Scientist: The site on this cyanobacterial glutaredoxin features a tyrosine just ahead of the Cys-Gly-Tyr-Cys motif. The target reads: MIELFMLDYCGYCQKVMEYLNIHKIPYKKIDISDKANEEALIRIGGKRQVPFIVDKEHGIEMYESKVIIEYLKTLK

The starting nanobody, numbered sequentially rather than by an antibody scheme, reads: QVQLQESGGGLVQAGGSLRLSCAASGNVSRIKDMGWYRQAPGKEREFVAGINSGGITFYADSVKGRFTISRDNAKNTVYLQMNSLKPEDTAVYYCAVLLRSRDSGSSVEDYWGQGTQVTVSS

In silico complex, binder last:
């Protein structure tokens, strides 16, 4: 179960979503244009920065689109 | 600091076209992504279109094929060409920019315009 904190117009977020969609990895979008979601992003990750993922199943949290994509490759 | 100025809104008949512009000024060297959102009365603000610094575009499904986003990096200006307008496109349209992160990632240091009204009559 991947939760992705994102903004639609963010190019790096689009790259992560494209990878998730192409490889059929289920995820929940958490759109930080909603103030409550932005606050949760900062509380959980410590930075106002996207993309950010939470993978509760594996106890993983991370920023950075490149790092996130490399992590997602390990799940396949 | 980045300041955004939208223009090009107005009243148009269904089936018509409008072109929105948004010029950025101030500390523009860090602008990475640019985009448009819209908000109709009584509804949540929704994504319309985005474009990254390399020219790759992203669209909401509701506007694909009808709207085209483009940018002029020399002028730090983003445009939204809106064709085949429908009454459902009536909204205040907001321009937004997202700045580069100095940490080799995406920053949520963003700036928003004040909005321009688009009204599509049936």
């Amino acid at each position: 179960m991947i939760e992705l904190f994102m903004l639609d117009y963010c190019g790096y977020c689009q790259k992560v979503m494209e990878y998730l969609n192409i490889h059929k990895i289920p995820y929940k979008k958490i759109d930080i244009s909603d103030k409550a979601n932005e606050e949760a992003l900062i509380r959980i990750g410590g930075k106002r920065q996207v993309p950010f993922i939470v993978d509760k199943e594996h106890g993983i949290e991370m920023y950075e689109s490149k790092v996130i994509i490399e992590y997602l490759k390990t799940l396949k | 600091q980045v300041q955004l100025q939208e223009s090009g809104g107005g009243l148009v008949q269904a089936g018509g076209s409008l072109r929105l512009s948004c010029a950025a000024s101030g500390n523009v060297s860090r602008i990475k992504d640019m985009g448009w959102y819209r908000q109709a009365p009584g509804k949540e603000r929704e994504f319309v279109a985005g474009i990254n610094s390399g020219g790759i575009t992203f669209y909401a499904d509701s506007v694909k094929g009808r709207f085209t986003i483009s940018r002029d990096n020399a002028k730090n200006t983003v445009y939204l060409q809106m064709n085949s307008l429908k009454p459902e496109d009536t909204a205040v349209y907001y321009c937004a920019v997202l700045l580069r992160s100095r940490d080799s990632g995406s920053s949520v240091e963003d700036y928003w315009g004040q909005g321009t009204q688009v009204t599509v009559s049936s």

Colleague: That tyrosine is the target's Tyr9, surrounded by the binder's Asp33, Tyr37, Phe47, Ala96 and Leu98. Every complex here is a model, and every binding outcome a prediction drawn from it.

Scientist: Each mutant is compared with the parent sequence, the best design so far. What does L98I do in CDR3?

Colleague: It ranks worse. Leu98 rests against the target's Tyr9 and Cys10, whereas the isoleucine mutant has no reliable pose. Branching nearer the backbone may spoil the fit.

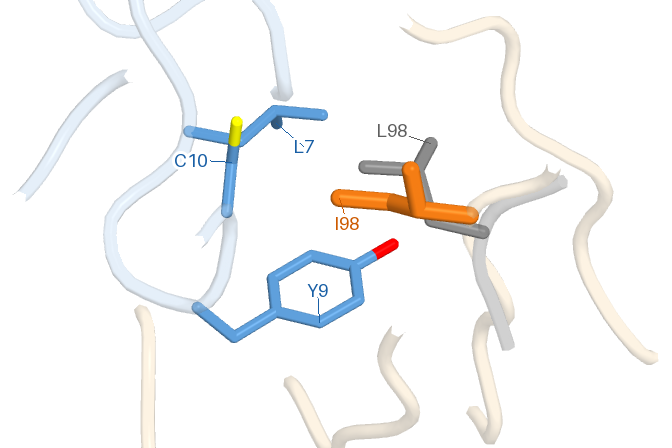
L98I beside target Leu7, Tyr9 and Cys10, with the old side chain gray, the new one orange and target residues blue. In every panel, a dashed line is a polar contact in that particular model; a bond that most other predictions lack is treated as absent in the text.

Scientist: And D33T in CDR1 with S106A in CDR3?

Colleague: Predicted affinity falls sharply. Asp33 lies against the target's Tyr9 and Cys10 and hydrogen-bonds to its Gly11 backbone, while Ser106 only grazes the surface. The mutant cannot be placed confidently, and either replacement could be responsible.

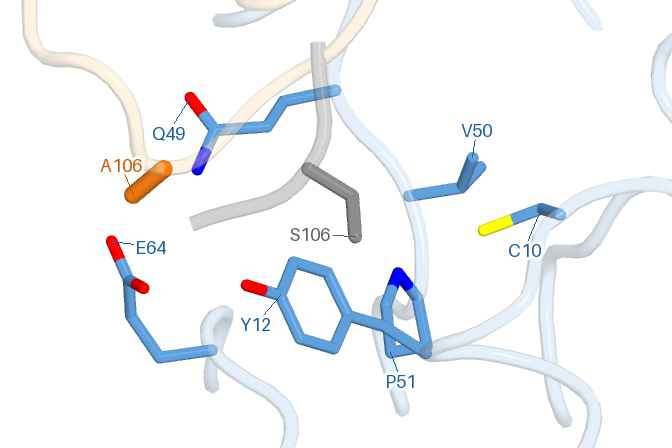
S106A, overlaid on the earlier design's pose, near target Tyr12, Gln49 and Val50.

Scientist: What about R100E with D110P, both in CDR3?

Colleague: This mutant ranks far better and becomes the parent sequence. Arg100 has no stable contact, but Glu100 packs against and hydrogen-bonds to the target's Tyr12. Pro110 gives up aspartate's salt bridge to the target's Arg48, instead lying against Leu7 and Arg48 and bonding to the latter through its backbone. Other CDR3 contacts shift too, and this comparison cannot divide the credit.

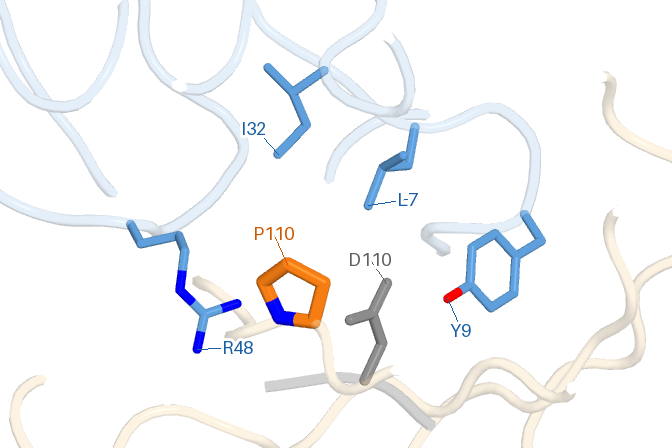
D110P beside target Leu7 and Arg48.

Scientist: How do S107G and V108F fare together?

Colleague: They come out far behind in the prediction. Gly107 loses serine's hydrogen bond to the target's Gln49, though its backbone bonds to Glu64. Phe108 keeps valine's contacts with the target's Cys10, Tyr12 and Val50, but the binder's Asp33 releases Gly11. Extra bulk or a looser loop could be the cause.

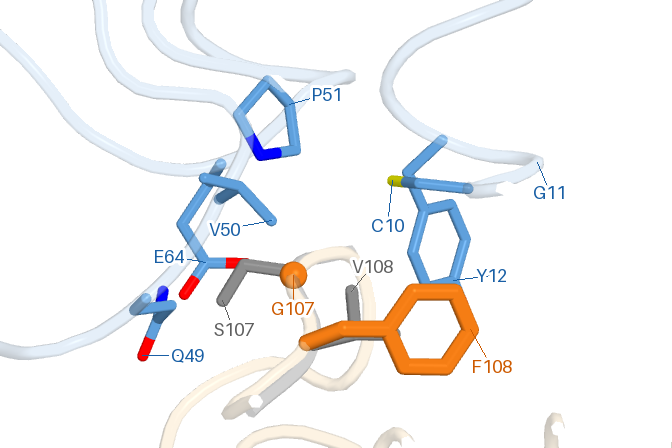
V108F and S107G near target Cys10, Tyr12, Gln49, Val50 and Glu64.

Scientist: What happens with S101A?

Colleague: Predicted affinity rises, and Ala101 joins the parent sequence. Serine's hydrogen bond to the target's Gln49 gives way to simple packing. An exposed hydrogen bond competes with water, so a methyl group may serve better here.

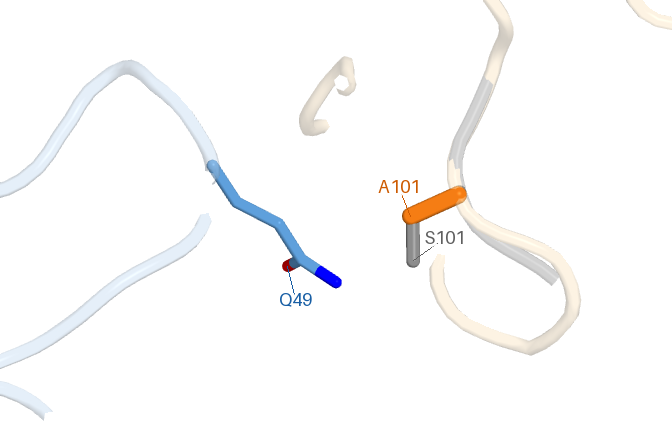
S101A beside target Gln49.

Scientist: And P110D, restoring the aspartate?

Colleague: It ranks far worse. The salt bridge to the target's Arg48 returns, but proline's packing against Leu7 disappears. The binder's Glu100 also loses its hydrogen bond to the target's Tyr12, and Ser106 its backbone bonds to Ser65. This isolates proline's value, which probably includes holding CDR3 in shape.

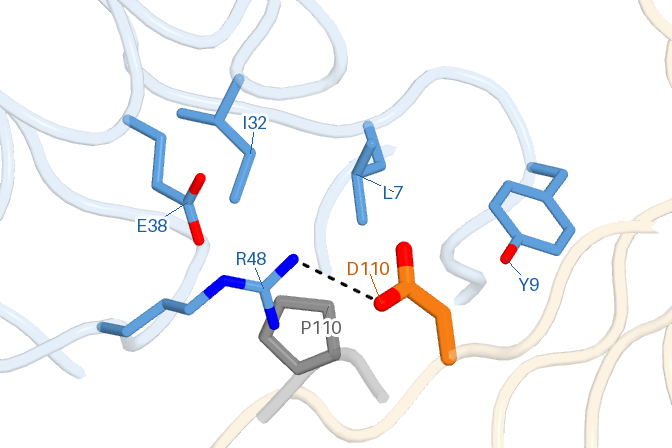
P110D near target Leu7 and Arg48.

Scientist: What does G105P do in the same loop?

Colleague: It is predicted to strengthen binding and is carried into the parent sequence. Glycine's backbone hydrogen bond to the target's Tyr12 goes, and proline merely brushes Glu64. However, the binder's Asp103 gains a hydrogen bond to the target's Gln49. Proline's own contacts explain little, so loop stiffening is a plausible reason.

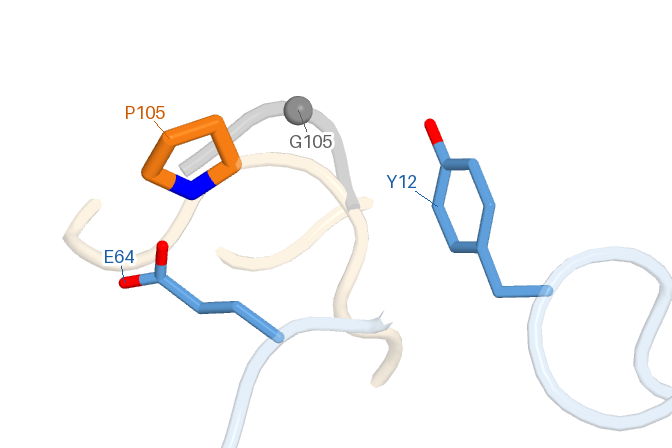
G105P near target Tyr12 and Glu64.

Scientist: How about K32V in CDR1 with S107A?

Colleague: That mutant ranks worse. Lys32 reaches the target's Tyr12, while the shorter valine finds no lasting partner. Ala107 touches the target's Glu64 but lacks serine's hydrogen bond to that backbone and its packing on Gln49. Either loss could matter.

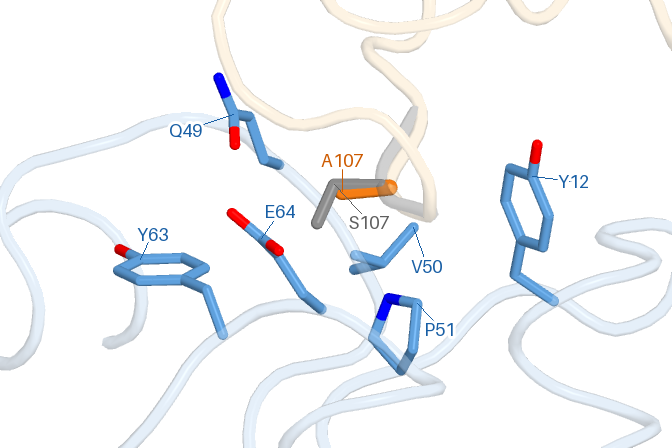
S107A near target Gln49 and Glu64.

Scientist: Where does G50D in CDR2 land?

Colleague: Behind the parent sequence in the prediction. Glycine hardly meets the target's Tyr9, and aspartate presses against it. The binder's Asp33 and Tyr37 then lose that ring, and Asp33 also loses its bond to the target's Gly11. The new side chain seems to displace established contacts.

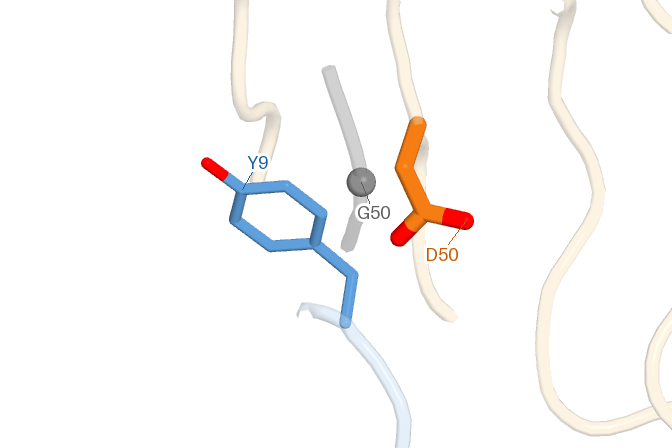
G50D beside target Tyr9.

Scientist: And S107K by itself?

Colleague: Predicted affinity drops steeply. Lysine hydrogen-bonds to the target's Gln49 and reaches Tyr63, but loses serine's bond to the Glu64 backbone and brings positive charge near the target's Lys47. Repulsion and crowding may both contribute, as the binder's Ala101 and Ser104 lose packing too.

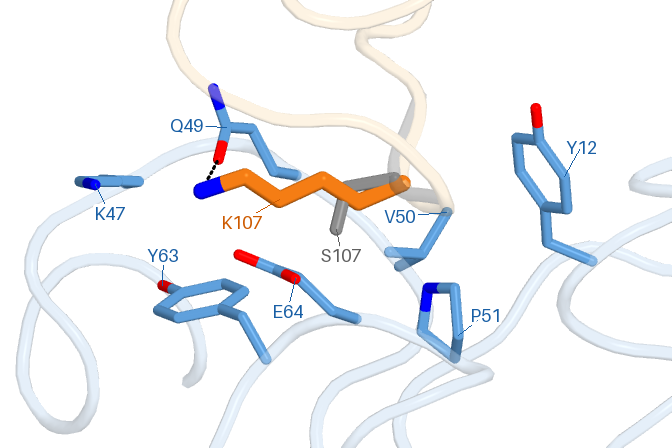
S107K among target Lys47, Gln49, Tyr63 and Glu64.

Scientist: What comes of E109Y in CDR3?

Colleague: It is predicted to weaken binding. Glu109 packs against and hydrogen-bonds to the target's Gln49, whereas tyrosine only skims Arg48 and Gln49. The binder's Asp103 also loses its bonds to the target's Lys47 and Gln49, suggesting that glutamate supports a wider polar network.

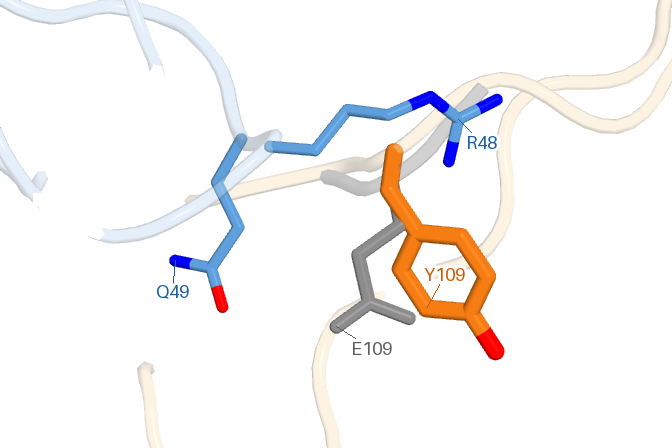
E109Y near target Arg48 and Gln49.

Scientist: What about V108S?

Colleague: It ranks worse. The backbone hydrogen bond with the target's Val50 survives, but valine's packing against Tyr12 and Val50 is gone. Serine is probably too small and polar for this hydrophobic patch.

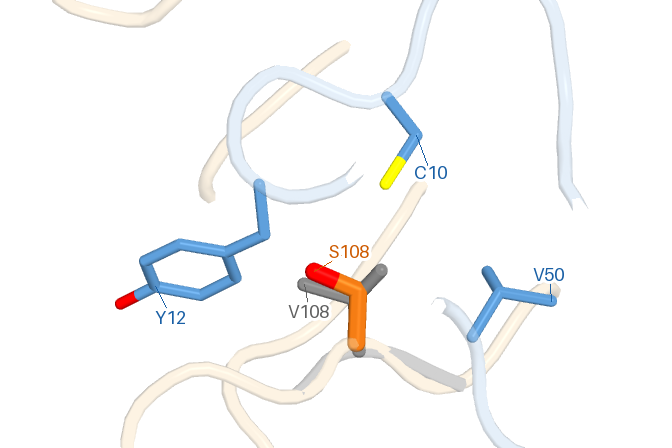
V108S near target Cys10, Tyr12 and Val50.

Scientist: And S106Y?

Colleague: It comes out about level, so the parent sequence stays. Tyrosine forfeits several of serine's hydrogen bonds to the target's Ser65 and Lys66, but keeps the backbone-to-backbone bond with Ser65 and adds packing against Glu64. The added surface may offset the losses.

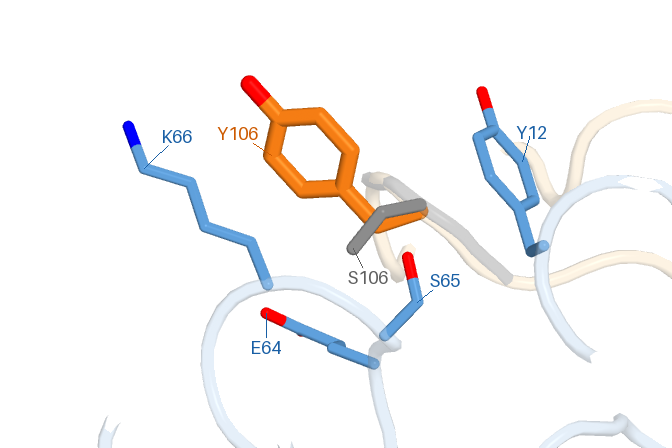
S106Y among target Tyr12, Glu64, Ser65 and Lys66.

Scientist: How does G35E in CDR1 do with S107D?

Colleague: The pair ranks far worse. Asp107 keeps serine's contacts and adds a hydrogen bond to the target's Gln49, while Glu35, like glycine, scarcely meets Tyr9. Yet the binder's Asp33 and Tyr37 lose that ring, and Asp33 its bond to the target's Gly11. Glu35 may crowd its neighbours, but neither replacement is isolated.

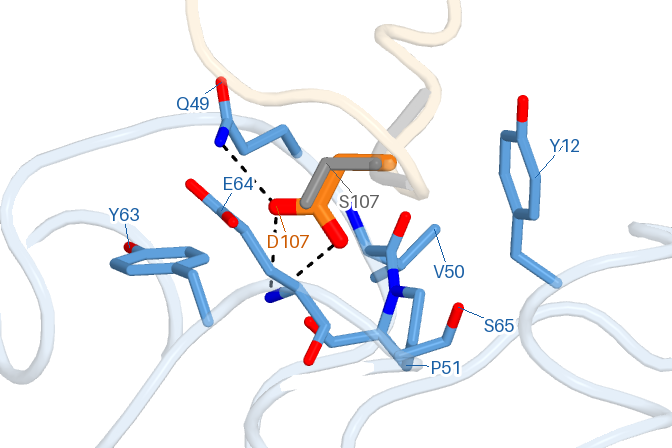
S107D near target Gln49, Val50 and Glu64.

Scientist: What does D33L do alone?

Colleague: It is predicted to weaken binding greatly. Leucine cannot make aspartate's side-chain hydrogen bond to the target's Gly11 backbone, and it only grazes Tyr9. The binder's Lys32, Tyr37 and Phe47 lose contacts as well, so aspartate appears to position this whole region.

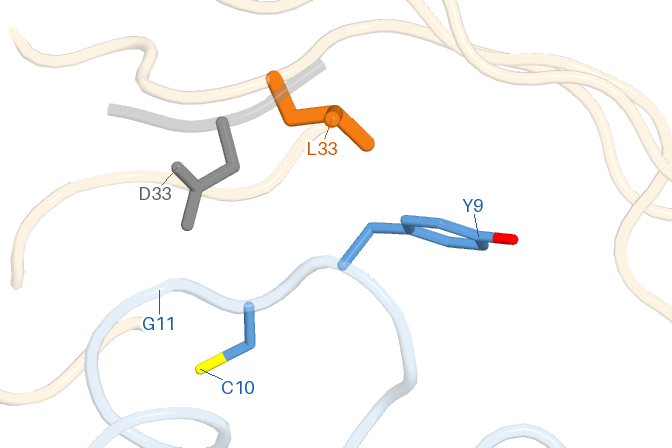
D33L near target Tyr9, Cys10 and Gly11.

Scientist: And L98D with V108L?

Colleague: They fall far behind in the prediction. Asp98 hydrogen-bonds to the target's Tyr9 but loses leucine's contact with Cys10. Leu108 keeps the backbone bond with the target's Val50, while its packing moves from Val50 to Cys10. Putting charge into a hydrophobic contact is probably costly, though the larger residue at 108 may share the blame.

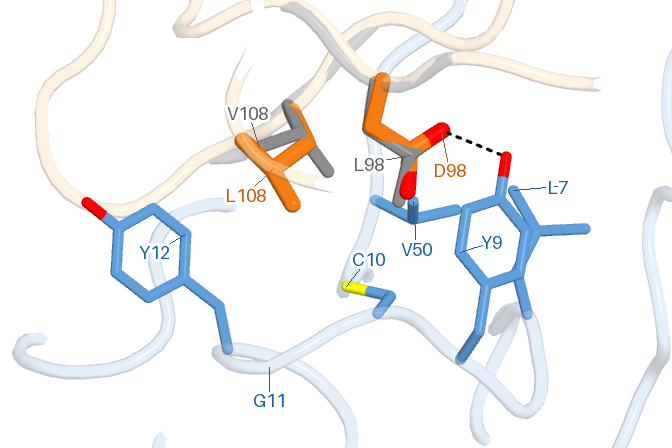
V108L and L98D near target Tyr9, Cys10, Tyr12 and Val50.

Scientist: What about G50I?

Colleague: It ranks far worse. Isoleucine packs against the target's Tyr9 where glycine leaves room. As with aspartate here, the binder's Asp33 and Tyr37 lose the ring and the bond to the target's Gly11 breaks. A charged and a hydrophobic side chain cause the same disruption, which points to limited space.

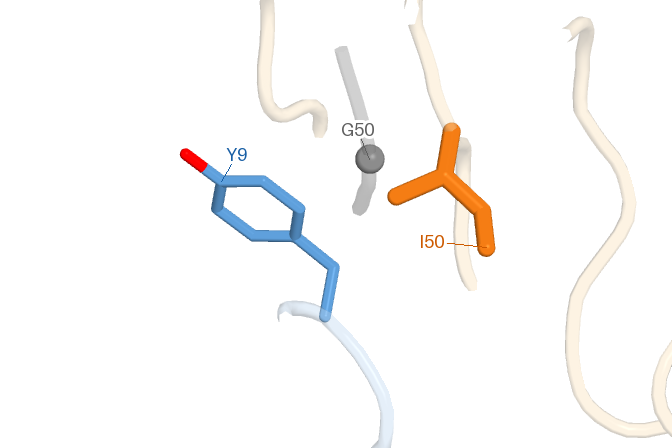
G50I beside target Tyr9.

Scientist: Which design is best overall?

Colleague: The one carrying R100E, S101A, G105P and D110P. It ranks far better than the start, with a confidently modelled interface: QVQLQESGGGLVQAGGSLRLSCAASGNVSRIKDMGWYRQAPGKEREFVAGINSGGITFYADSVKGRFTISRDNAKNTVYLQMNSLKPEDTAVYYCAVLLEARDSPSSVEPYWGQGTQVTVSS

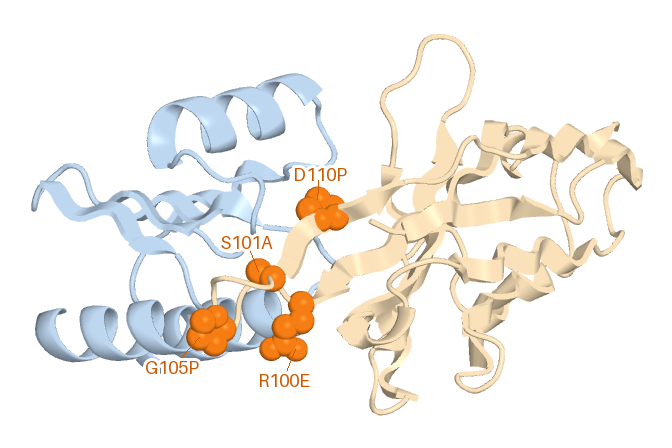
The final complex, with the target pale blue, the binder pale orange and side chains that differ from the start as orange spheres.

Scientist: So what does this target want from a binder?

Colleague: The predictions favor enclosing the target's Tyr9 with the binder's Tyr37, Phe47, Ala96 and Leu98, while Gly50 leaves room and Asp33 bonds to the target's Gly11 backbone. In CDR3 they favor proline at 105 and 110, alanine at 101, and a compact hydrophobic valine at 108 against the target's Tyr12 and Val50. The binder's Glu109 and Ser107 supply polar contacts to the target's Gln49 and Glu64. Glu100 meets the target's Tyr12, though its benefit is never isolated, and binder position 106 accepts serine or tyrosine.

They disfavor side chains at binder position 50, leucine at 33, isoleucine at 98, lysine at 107, serine at 108, tyrosine at 109 and aspartate at 110. A new contact, even a salt bridge, tends to rank poorly when it costs the contacts around it.